MraZ is a bacterial DNA-binding protein, and the target here is MraZ from Sphingomonas, or possibly one domain of it.

Target sequence: MSNRDLFHGFSLQSVDDKGRVAIPADLRETLDGNSPAKQVLIARHPTLPCLVCYDAGWAQELNERLNNLARIAKAAGQVFDESAERRAMRAEKATYDANGRFVIPGFEKDRASIKRWAFFVGDGDTFQIWAPDVLVASDHDDEDLKERCRYYAAAKKVAL

The binder is a nanobody, numbered sequentially along its chain rather than by an antibody scheme.

Starting sequence: QVQLVESGGGLAKPGGSLRLSCVATGTIYKNNAMGWYRQAPGKDRELVAEIFVGGLTFYADSVKGRFTISRDDAKNAVYLQMSDLKSEDTAVYYCNIVDQEGYSPFRGISDYWGQGTRVTVSS

Structure prediction before any mutation:
């Protein structure tokens, strides 16, 4: 049984020349509450051009969840192939400082096309990081998220 | 069942061109990502290029400016146009489609791979 906080909130943050960005306070509070390490795990979304971020505690729970599904499938005489999910769990670790700043791993930053701005989205067990122009231009079905992204970009006078 | 069939590999000279094709049989969801990976003898499989629904692309540094990925959603196909080929491009090339029944990063994922098509670049 897990007593975990969930990730909530939306924020647009600037990325410096070294690829450093601050984790928004609400998301950082959740990371700190779910794990004693000042670490964030950073993976790529399997089909969307964004990053998926989480704490080490969630990584452990997800691994246990996959193991349980495999047990259920075996009991039903079925093969459960979790290889795609385990590939999606592949993540780089980054340490964030007392102000919540970390360096986005260069490969992941490039694959997500994150440049000067990063849009953070709390999504329950994980949070996402998007390049705001990529999110708005994408075929993602979540029009509410795109509208929120446009709002935060306009508030900071960021052209999309 | 979805199956991926690659074609277009073969022998090329340095500076030459090849066009790889990959066609998926069966039905895939509208939410997917397509890509090309390669594996040279004695090396790990590496990402070459990928393309998302909507056309956003990513290229490995080693192929930027020389390779172009594209997709044809009506045919469930992904292509890799390879130009200015070099000996280090010699590898077996695999197409990949990651298909997803939703947007949850850890659920509803199907990961399809082709059998591979060999590309050899030598003088």
């Amino acid at each position: 049984m897990s007593n975990r906080d969930l990730f909530h909130g939306f924020s647009l943050q600037s990325v410096d020349d070294k690829g450093r960005v601050a984790i928004p306070a609400d998301l950082r509070e959740t990371l700190d509450g779910n794990s004693p390490a000042k670490q964030v795990l950073i993976a790529r979304h399997p089909t969307l051009p964004c990053l998926v971020c989480y704490d080490a505690g969630w990584a452990q729970e997800l691994n246990e969840r996959l193991n349980n599904l495999a047990r259920i499938a075996k009991a039903a005489g079925q093969v459960f192939d979790e290889s795609a999910e385990r590939r999606a769990m592949r993540a780089e670790k980054a340490t964030y400082d007392a102000n919540g700043r970390f360096v986005i791993p260069g490969f992941e930053k490039d694959r997500a096309s994150i440049k000067r701005w990063a849009f953070f989205v709390g999504d329950g067990d994980t949070f996402q990081i998007w390049a705001p122009d990529v999110l708005v231009a994408s075929d993602h079905d979540d029009e509410d998220l795109k509208e929120r992204c446009r709002y935060y970009a306009a508030a900071k006078k960021v052209a999309l | 069942q979805v199956q991926l069939v690659e074609s277009g590999g073969g022998l090329a000279k340095p500076g030459g061109s090849l066009r790889l094709s990959c066609v998926a049989t069966g039905t895939i969801y509208k939410n997917n990502a397509m890509g090309w990976y390669r594996q040279a003898p004695g090396k790990d499989r590496e990402l070459v290029a990928e393309i998302f629904v909507g056309g956003l692309t990513f290229y490995a540094d080693s192929v930027k400016g020389r390779f172009t990925i594209s997709r044809d959603d009506a045919k469930n196909a992904v292509y890799l146009q390879m130009s200015d080929l070099k000996s280090e491009d010699t590898a077996v090339y695999y197409c990949n489609i990651v298909d997803q029944e939703g947007y949850s990063p850890f659920r509803g994922i199907s990961d399809y791979w082709g059998q591979g098509t060999r590309v050899t670049v030598s003088s």

The site on the target comprises a loop from His45 to Pro49, a nonpolar patch around Val52, Tyr54, Leu62, Ala88 and Met89, and a second loop of Asp139, His140 and Asp141. Arg44, Arg65, Arg87 and Arg111 add positive charge. All structures and outcomes below are computed predictions, not laboratory measurements. Each mutant is made from and compared with the template, the best design up to that point.

The first mutant is Asn31→Tyr/Phe52→Trp. Asn31, in CDR1, hydrogen-bonds to target Thr47, and Phe52, in CDR2, lies against target Thr47, Leu48 and Pro49. Predicted binding deteriorates sharply, and the starting design remains the template. The mutant cannot be placed reliably on the target. Larger rings may crowd this loop, though either substitution could be responsible.

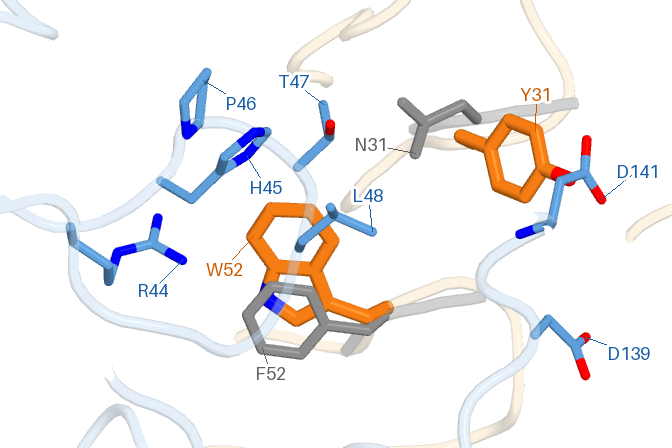
Phe52→Trp and Asn31→Tyr, overlaid on the template's pose near target Arg44 to Leu48, with old side chains gray, new ones orange and target residues blue. These views use one predicted model apiece and draw its polar contacts as dashes; a bond that most other predictions lack is treated as absent in the text.

In Val53→Ser/Gly108→Asp, the CDR2 valine rests against target Asp139, while the CDR3 glycine has no consistent contact. In silico this looks like an upgrade, and the mutant becomes the template. Ser53 only brushes target Asp139, and Asp108 only brushes Glu85. A hydroxyl plausibly suits a neighboring carboxylate better than valine does, but these faint contacts do not show which substitution helps.

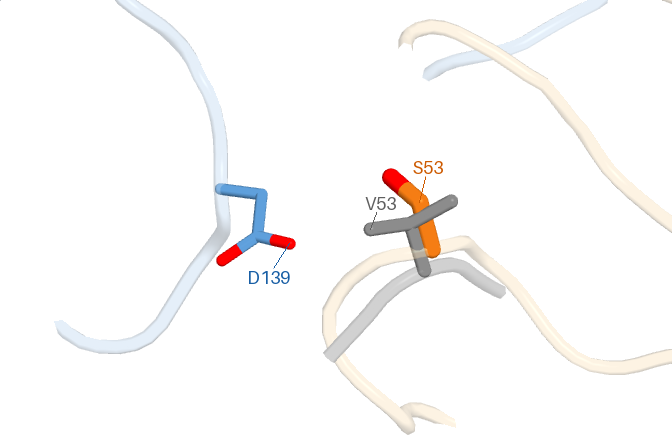
Val53→Ser beside target Asp139.

Asn31→Glu, on its own, replaces the amide that hydrogen-bonds to target Thr47. The mutant is predicted to hold the target less tightly and is set aside. Glu31 turns to target His140 and the backbone of Asp141. The longer side chain thus gives up Thr47 and brings negative charge to an acidic loop, probably a poor exchange.

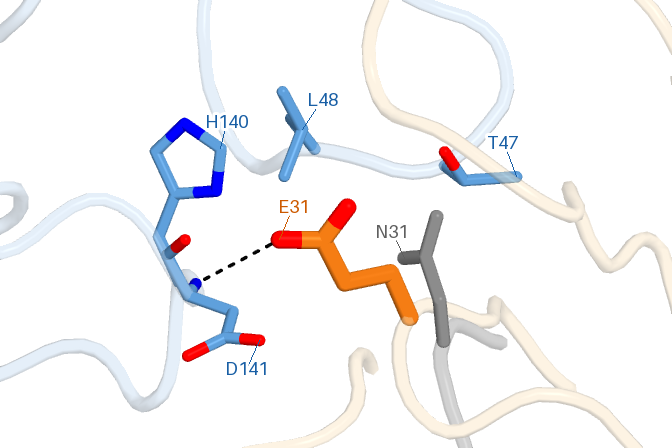
Asn31→Glu with target Thr47, Leu48, His140 and Asp141.

Phe52→Gln removes a ring that, in this template, spans target Arg44, Thr47, Leu48 and Pro49. The substitution makes predicted binding much weaker, and the phenylalanine stays. No dependable binding arrangement emerges. A flexible, polar side chain presumably cannot replace the flat, nonpolar face that covers the target's leucine and proline.

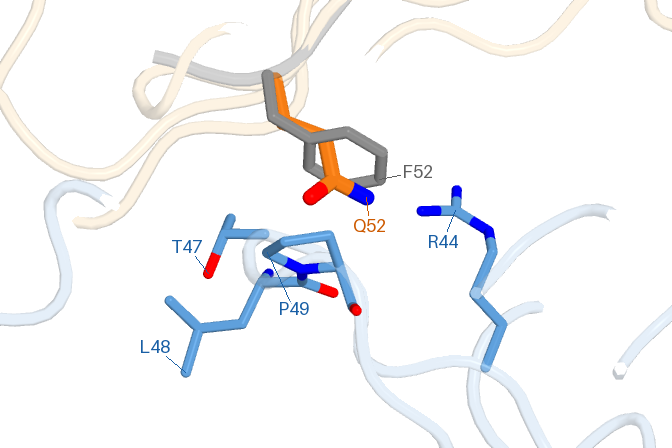
Phe52→Gln, overlaid on the template's pose, with target Arg44, Thr47, Leu48 and Pro49.

Leu56→Asn alters a CDR2 residue touching target Pro49 and Val134. Computed binding improves, and Asn56 is carried forward. It keeps the Pro49 contact and loses Val134, so the contacts alone do not explain the gain. The position may be exposed enough to favor a polar side chain.

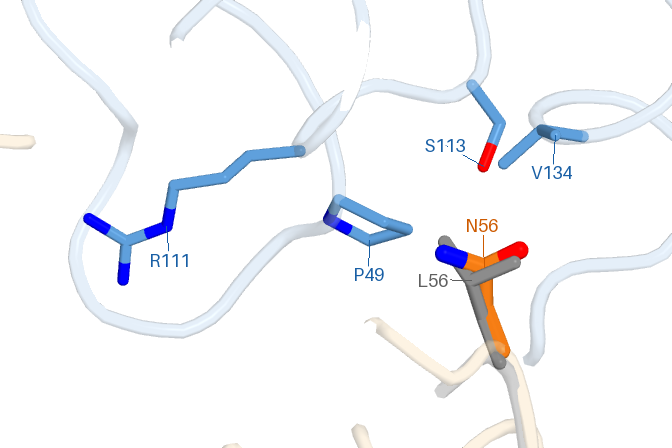
Leu56→Asn among target Pro49, Arg111, Ser113 and Val134.

Ala33→Val/Asp99→Ser/Ser104→Asp changes three residues on the fringe of the same target loop. Ala33 in CDR1 grazes Pro46 and Thr47, while in CDR3 Asp99 grazes Thr47 and Ser104 grazes His45. The calculation indicates an upgrade, and all three substitutions enter the template. Val33 now sits against target Thr47, Ser99 remains marginal, and Asp104 forms a salt bridge with target Arg65. The binder's Pro105 also gains contact with target His45, and Asp108 a backbone hydrogen bond with Glu85. Closer packing and the new charge pair are both plausible causes, but neither is isolated.

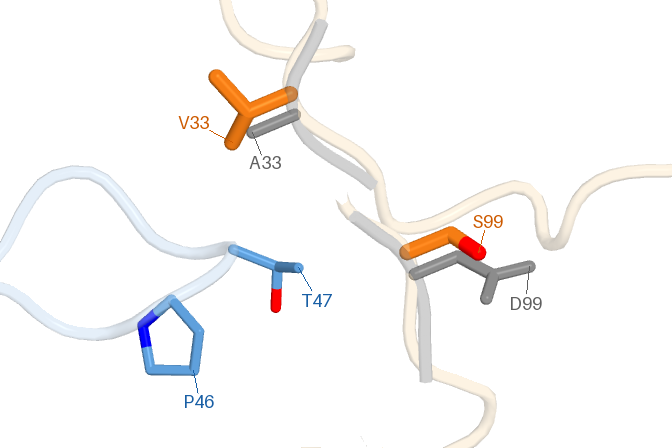
Ala33→Val and Asp99→Ser beside target Pro46 and Thr47.

Ile109→Trp enlarges a CDR3 residue that touches target Pro46, Ala84 and Glu85 and makes a backbone hydrogen bond with the last. The mutant is expected to bind less tightly, so isoleucine is retained. Trp109 reaches target Arg87 and Ala88 but leaves Glu85. Farther away, the binder's Lys30 gains a salt bridge with target Asp141, while the hydrogen bonds from Asn31 to target Thr47 and from Gly54 to target Asp139 disappear. The bulky ring seems to shift the whole binder.

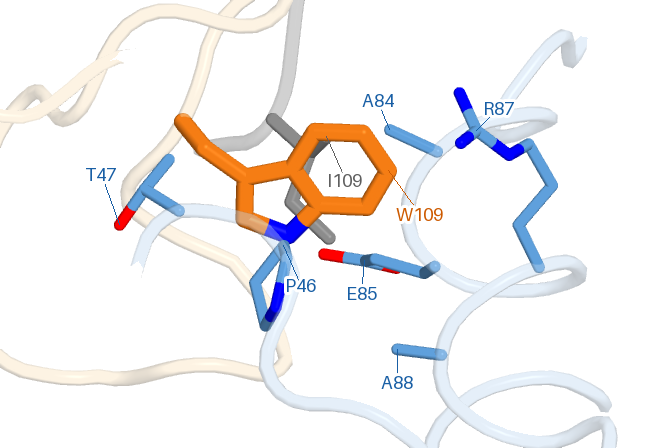
Ile109→Trp with target Pro46, Ala84, Glu85, Arg87 and Ala88.

Thr57→Ser/Ser99→Ala/Ile109→Lys changes the same isoleucine along with two residues that lightly touch target Ser113 and Thr47, respectively. The combination makes modelled binding far weaker and is not kept. Ser57 has no lasting contact, Ala99 stays marginal, and Lys109 retains only target Pro46, with no salt bridge to Glu85. Asn31 again loses its hydrogen bond. Poorer packing at position 109 is a likely contributor, although the other substitutions cannot be excluded.

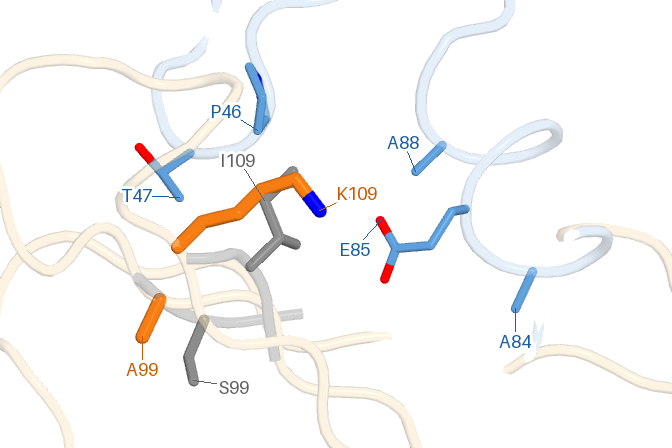
Ile109→Lys and Ser99→Ala near target Pro46, Thr47, Ala84 and Glu85.

Phe52→Ile/Tyr103→Arg/Arg107→Gly replaces the CDR2 ring and two CDR3 residues. Tyr103 lies against target Leu48, His140 and Asp141, hydrogen-bonding to Asp141 and, through the backbone, to His45. Arg107 sits near the like charge of target Arg65. Predicted binding deteriorates greatly, leaving the template unchanged. The mutant finds no well-defined position. Any relief of charge repulsion is probably outweighed by the loss of two aromatic rings.

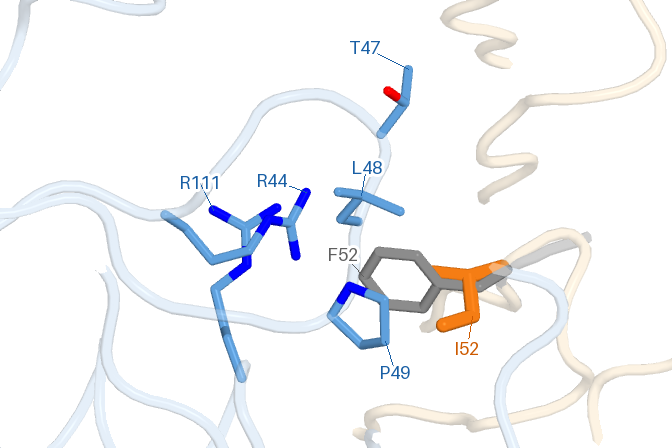
Phe52→Ile, overlaid on the template's pose, with target Arg44, Thr47, Leu48 and Pro49.

Phe52→Leu/Ser53→Gln/Tyr103→Phe changes the same two aromatic positions and Ser53, which in this template hydrogen-bonds to target Asp139. In silico it looks like a severe downgrade, and it is dropped. The modelled complex is too uncertain to read. Removing both hydroxyls that can bond to the target's acidic loop may compound the loss of the Phe52 ring.

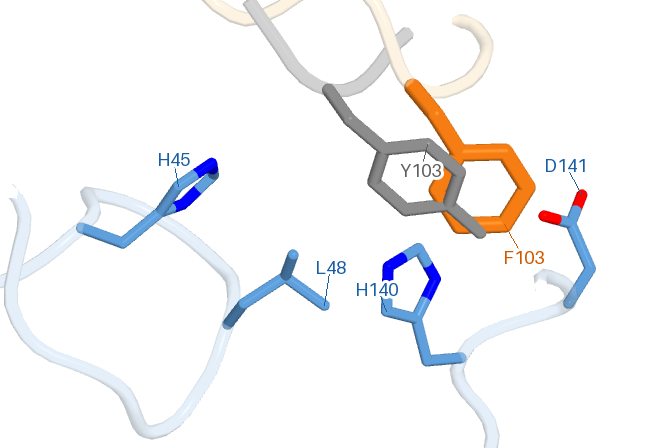
Tyr103→Phe, overlaid on the template's pose, with target His45, Leu48, His140 and Asp141.

Ser53→Ala/Phe106→His/Ile109→Asp alters that serine, the isoleucine beside target Ala84 and Glu85, and CDR3's Phe106, which nestles among target Val52, Tyr54, Leu62, Ala88 and Met89. The mutant is predicted to bind far less tightly and goes no further. It yields no trustworthy complex. Histidine is polar for so greasy a patch, and aspartate could repel target Glu85, but their separate effects are unknown.

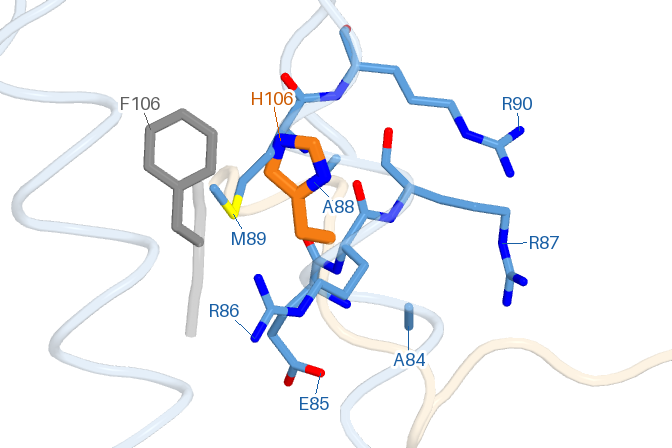
Phe106→His, overlaid on the template's pose, beside target Ala84 to Arg90.

In Ser53→Gly/Phe58→Val/Gln100→Leu, the serine is joined by CDR2's Phe58, which contacts target Phe107, Asp110 and Arg111, and CDR3's Gln100, which hydrogen-bonds to target Thr47. These substitutions make computed binding much weaker, and none is adopted. The binder's placement is again unresolved. Losing two hydrogen-bonding side chains and a broad ring together may simply remove too much.

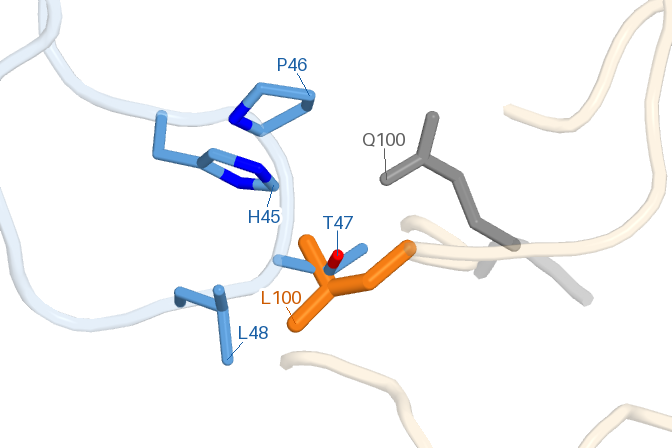
Gln100→Leu, overlaid on the template's pose, with target His45 to Leu48.

Gly54→Tyr/Tyr103→Leu changes a CDR2 glycine whose backbone hydrogen-bonds to target Asp139, and the tyrosine that bridges the two target loops. Predicted binding deteriorates steeply, and the template stands. Tyr54 takes up contact with target Leu48 and His140, former partners of Tyr103, while Leu103 has no regular partner. The binder's Asn31 and Ser53 lose their hydrogen bonds, and Val33 leaves target Thr47. A ring supplied from CDR2 apparently cannot stand in for the one from CDR3.

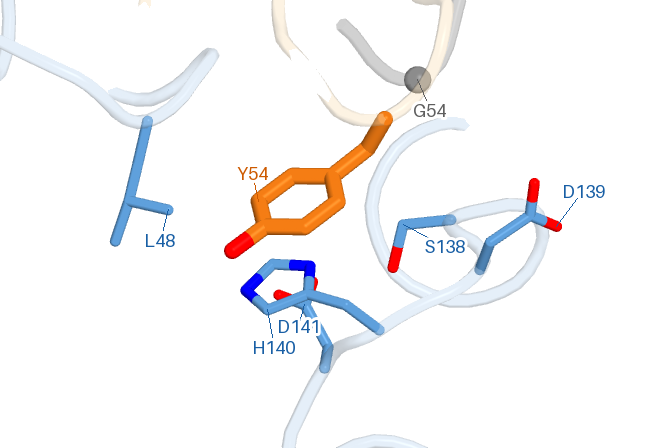
Gly54→Tyr with target Leu48 and Ser138 to Asp141.

Asp104→Ile/Ile109→Phe replaces the partner of target Arg65 and the isoleucine spanning target Pro46, Ala84 and Glu85. The calculation points to a downgrade, and the mutant is discarded. Ile104 makes no persistent contact, and Phe109 trades target Pro46 for Ala88. Positions 108 and 109 both lose their backbone hydrogen bonds with target Glu85. The missing salt bridge and a displaced CDR3 could each contribute.

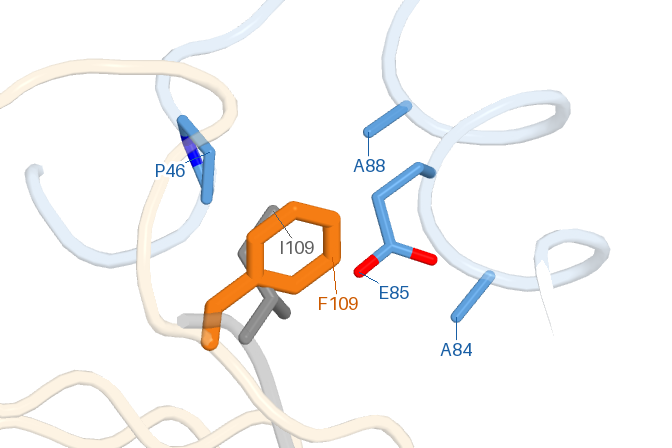
Ile109→Phe with target Pro46, Ala84, Glu85 and Ala88.

Asn31→Thr/Phe52→Leu changes the amide bonded to target Thr47 and the ring lying across Arg44, Thr47, Leu48 and Pro49. The mutant is expected to hold the target less tightly and is not retained. Thr31 touches target Thr47 without a hydrogen bond, Leu52 covers only Leu48 and Pro49, and the binder's Asp108 and Ile109 lose hold of target Glu85. Leucine at position 52 is therefore compatible with a defined complex, but both new side chains seem to grip the loop less completely.

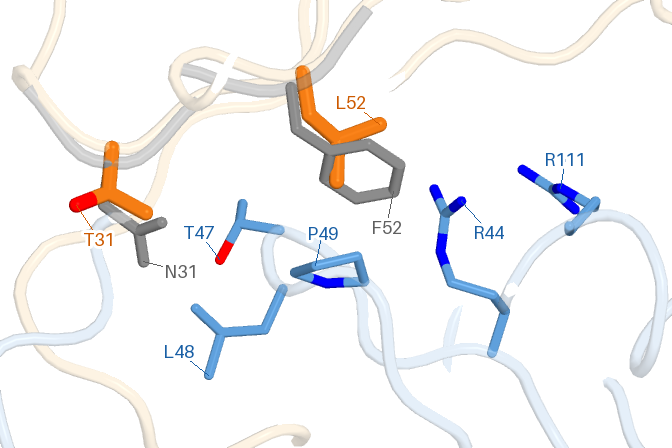
Phe52→Leu and Asn31→Thr with target Arg44, Thr47, Leu48 and Pro49.

The best design overall carries Ala33→Val/Val53→Ser/Leu56→Asn/Asp99→Ser/Ser104→Asp/Gly108→Asp. It is predicted to bind far better than the starting nanobody, with a confidently modelled interface in which Asn56 also hydrogen-bonds to target Ser113.

Final sequence: QVQLVESGGGLAKPGGSLRLSCVATGTIYKNNVMGWYRQAPGKDRELVAEIFSGGNTFYADSVKGRFTISRDDAKNAVYLQMSDLKSEDTAVYYCNIVSQEGYDPFRDISDYWGQGTRVTVSS

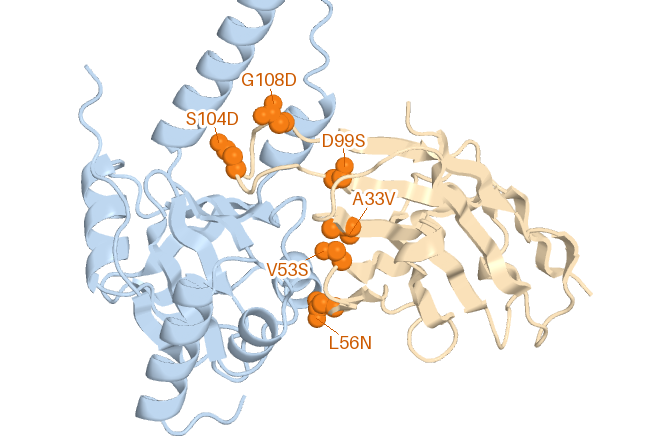
The final complex, with the target pale blue, the binder pale orange and side chains that differ from the start as orange spheres.

The predictions favor a binder that surrounds the target's His45 to Pro49 loop, with phenylalanine at position 52, asparagine at 31 and glutamine at 100 bonding to target Thr47, and a compact, branched isoleucine at 109. The evidence is most direct for positions 31, 52 and 109, each of which was changed singly. Combined substitutions also support Tyr103 between the two target loops, Phe106 in the nonpolar patch and Phe58 against target Phe107 and Arg111.

Around this core, the favored design has small residues at 53 and 54 bonding to target Asp139, asparagine at 56 and valine at 33. Its acidic Glu50, Asp104 and Asp111 pair with the target's arginines. The predictions argue against removing the aromatic rings, placing bulk or charge at 109, or giving up the hydrogen bonds to target Thr47 for new contacts elsewhere.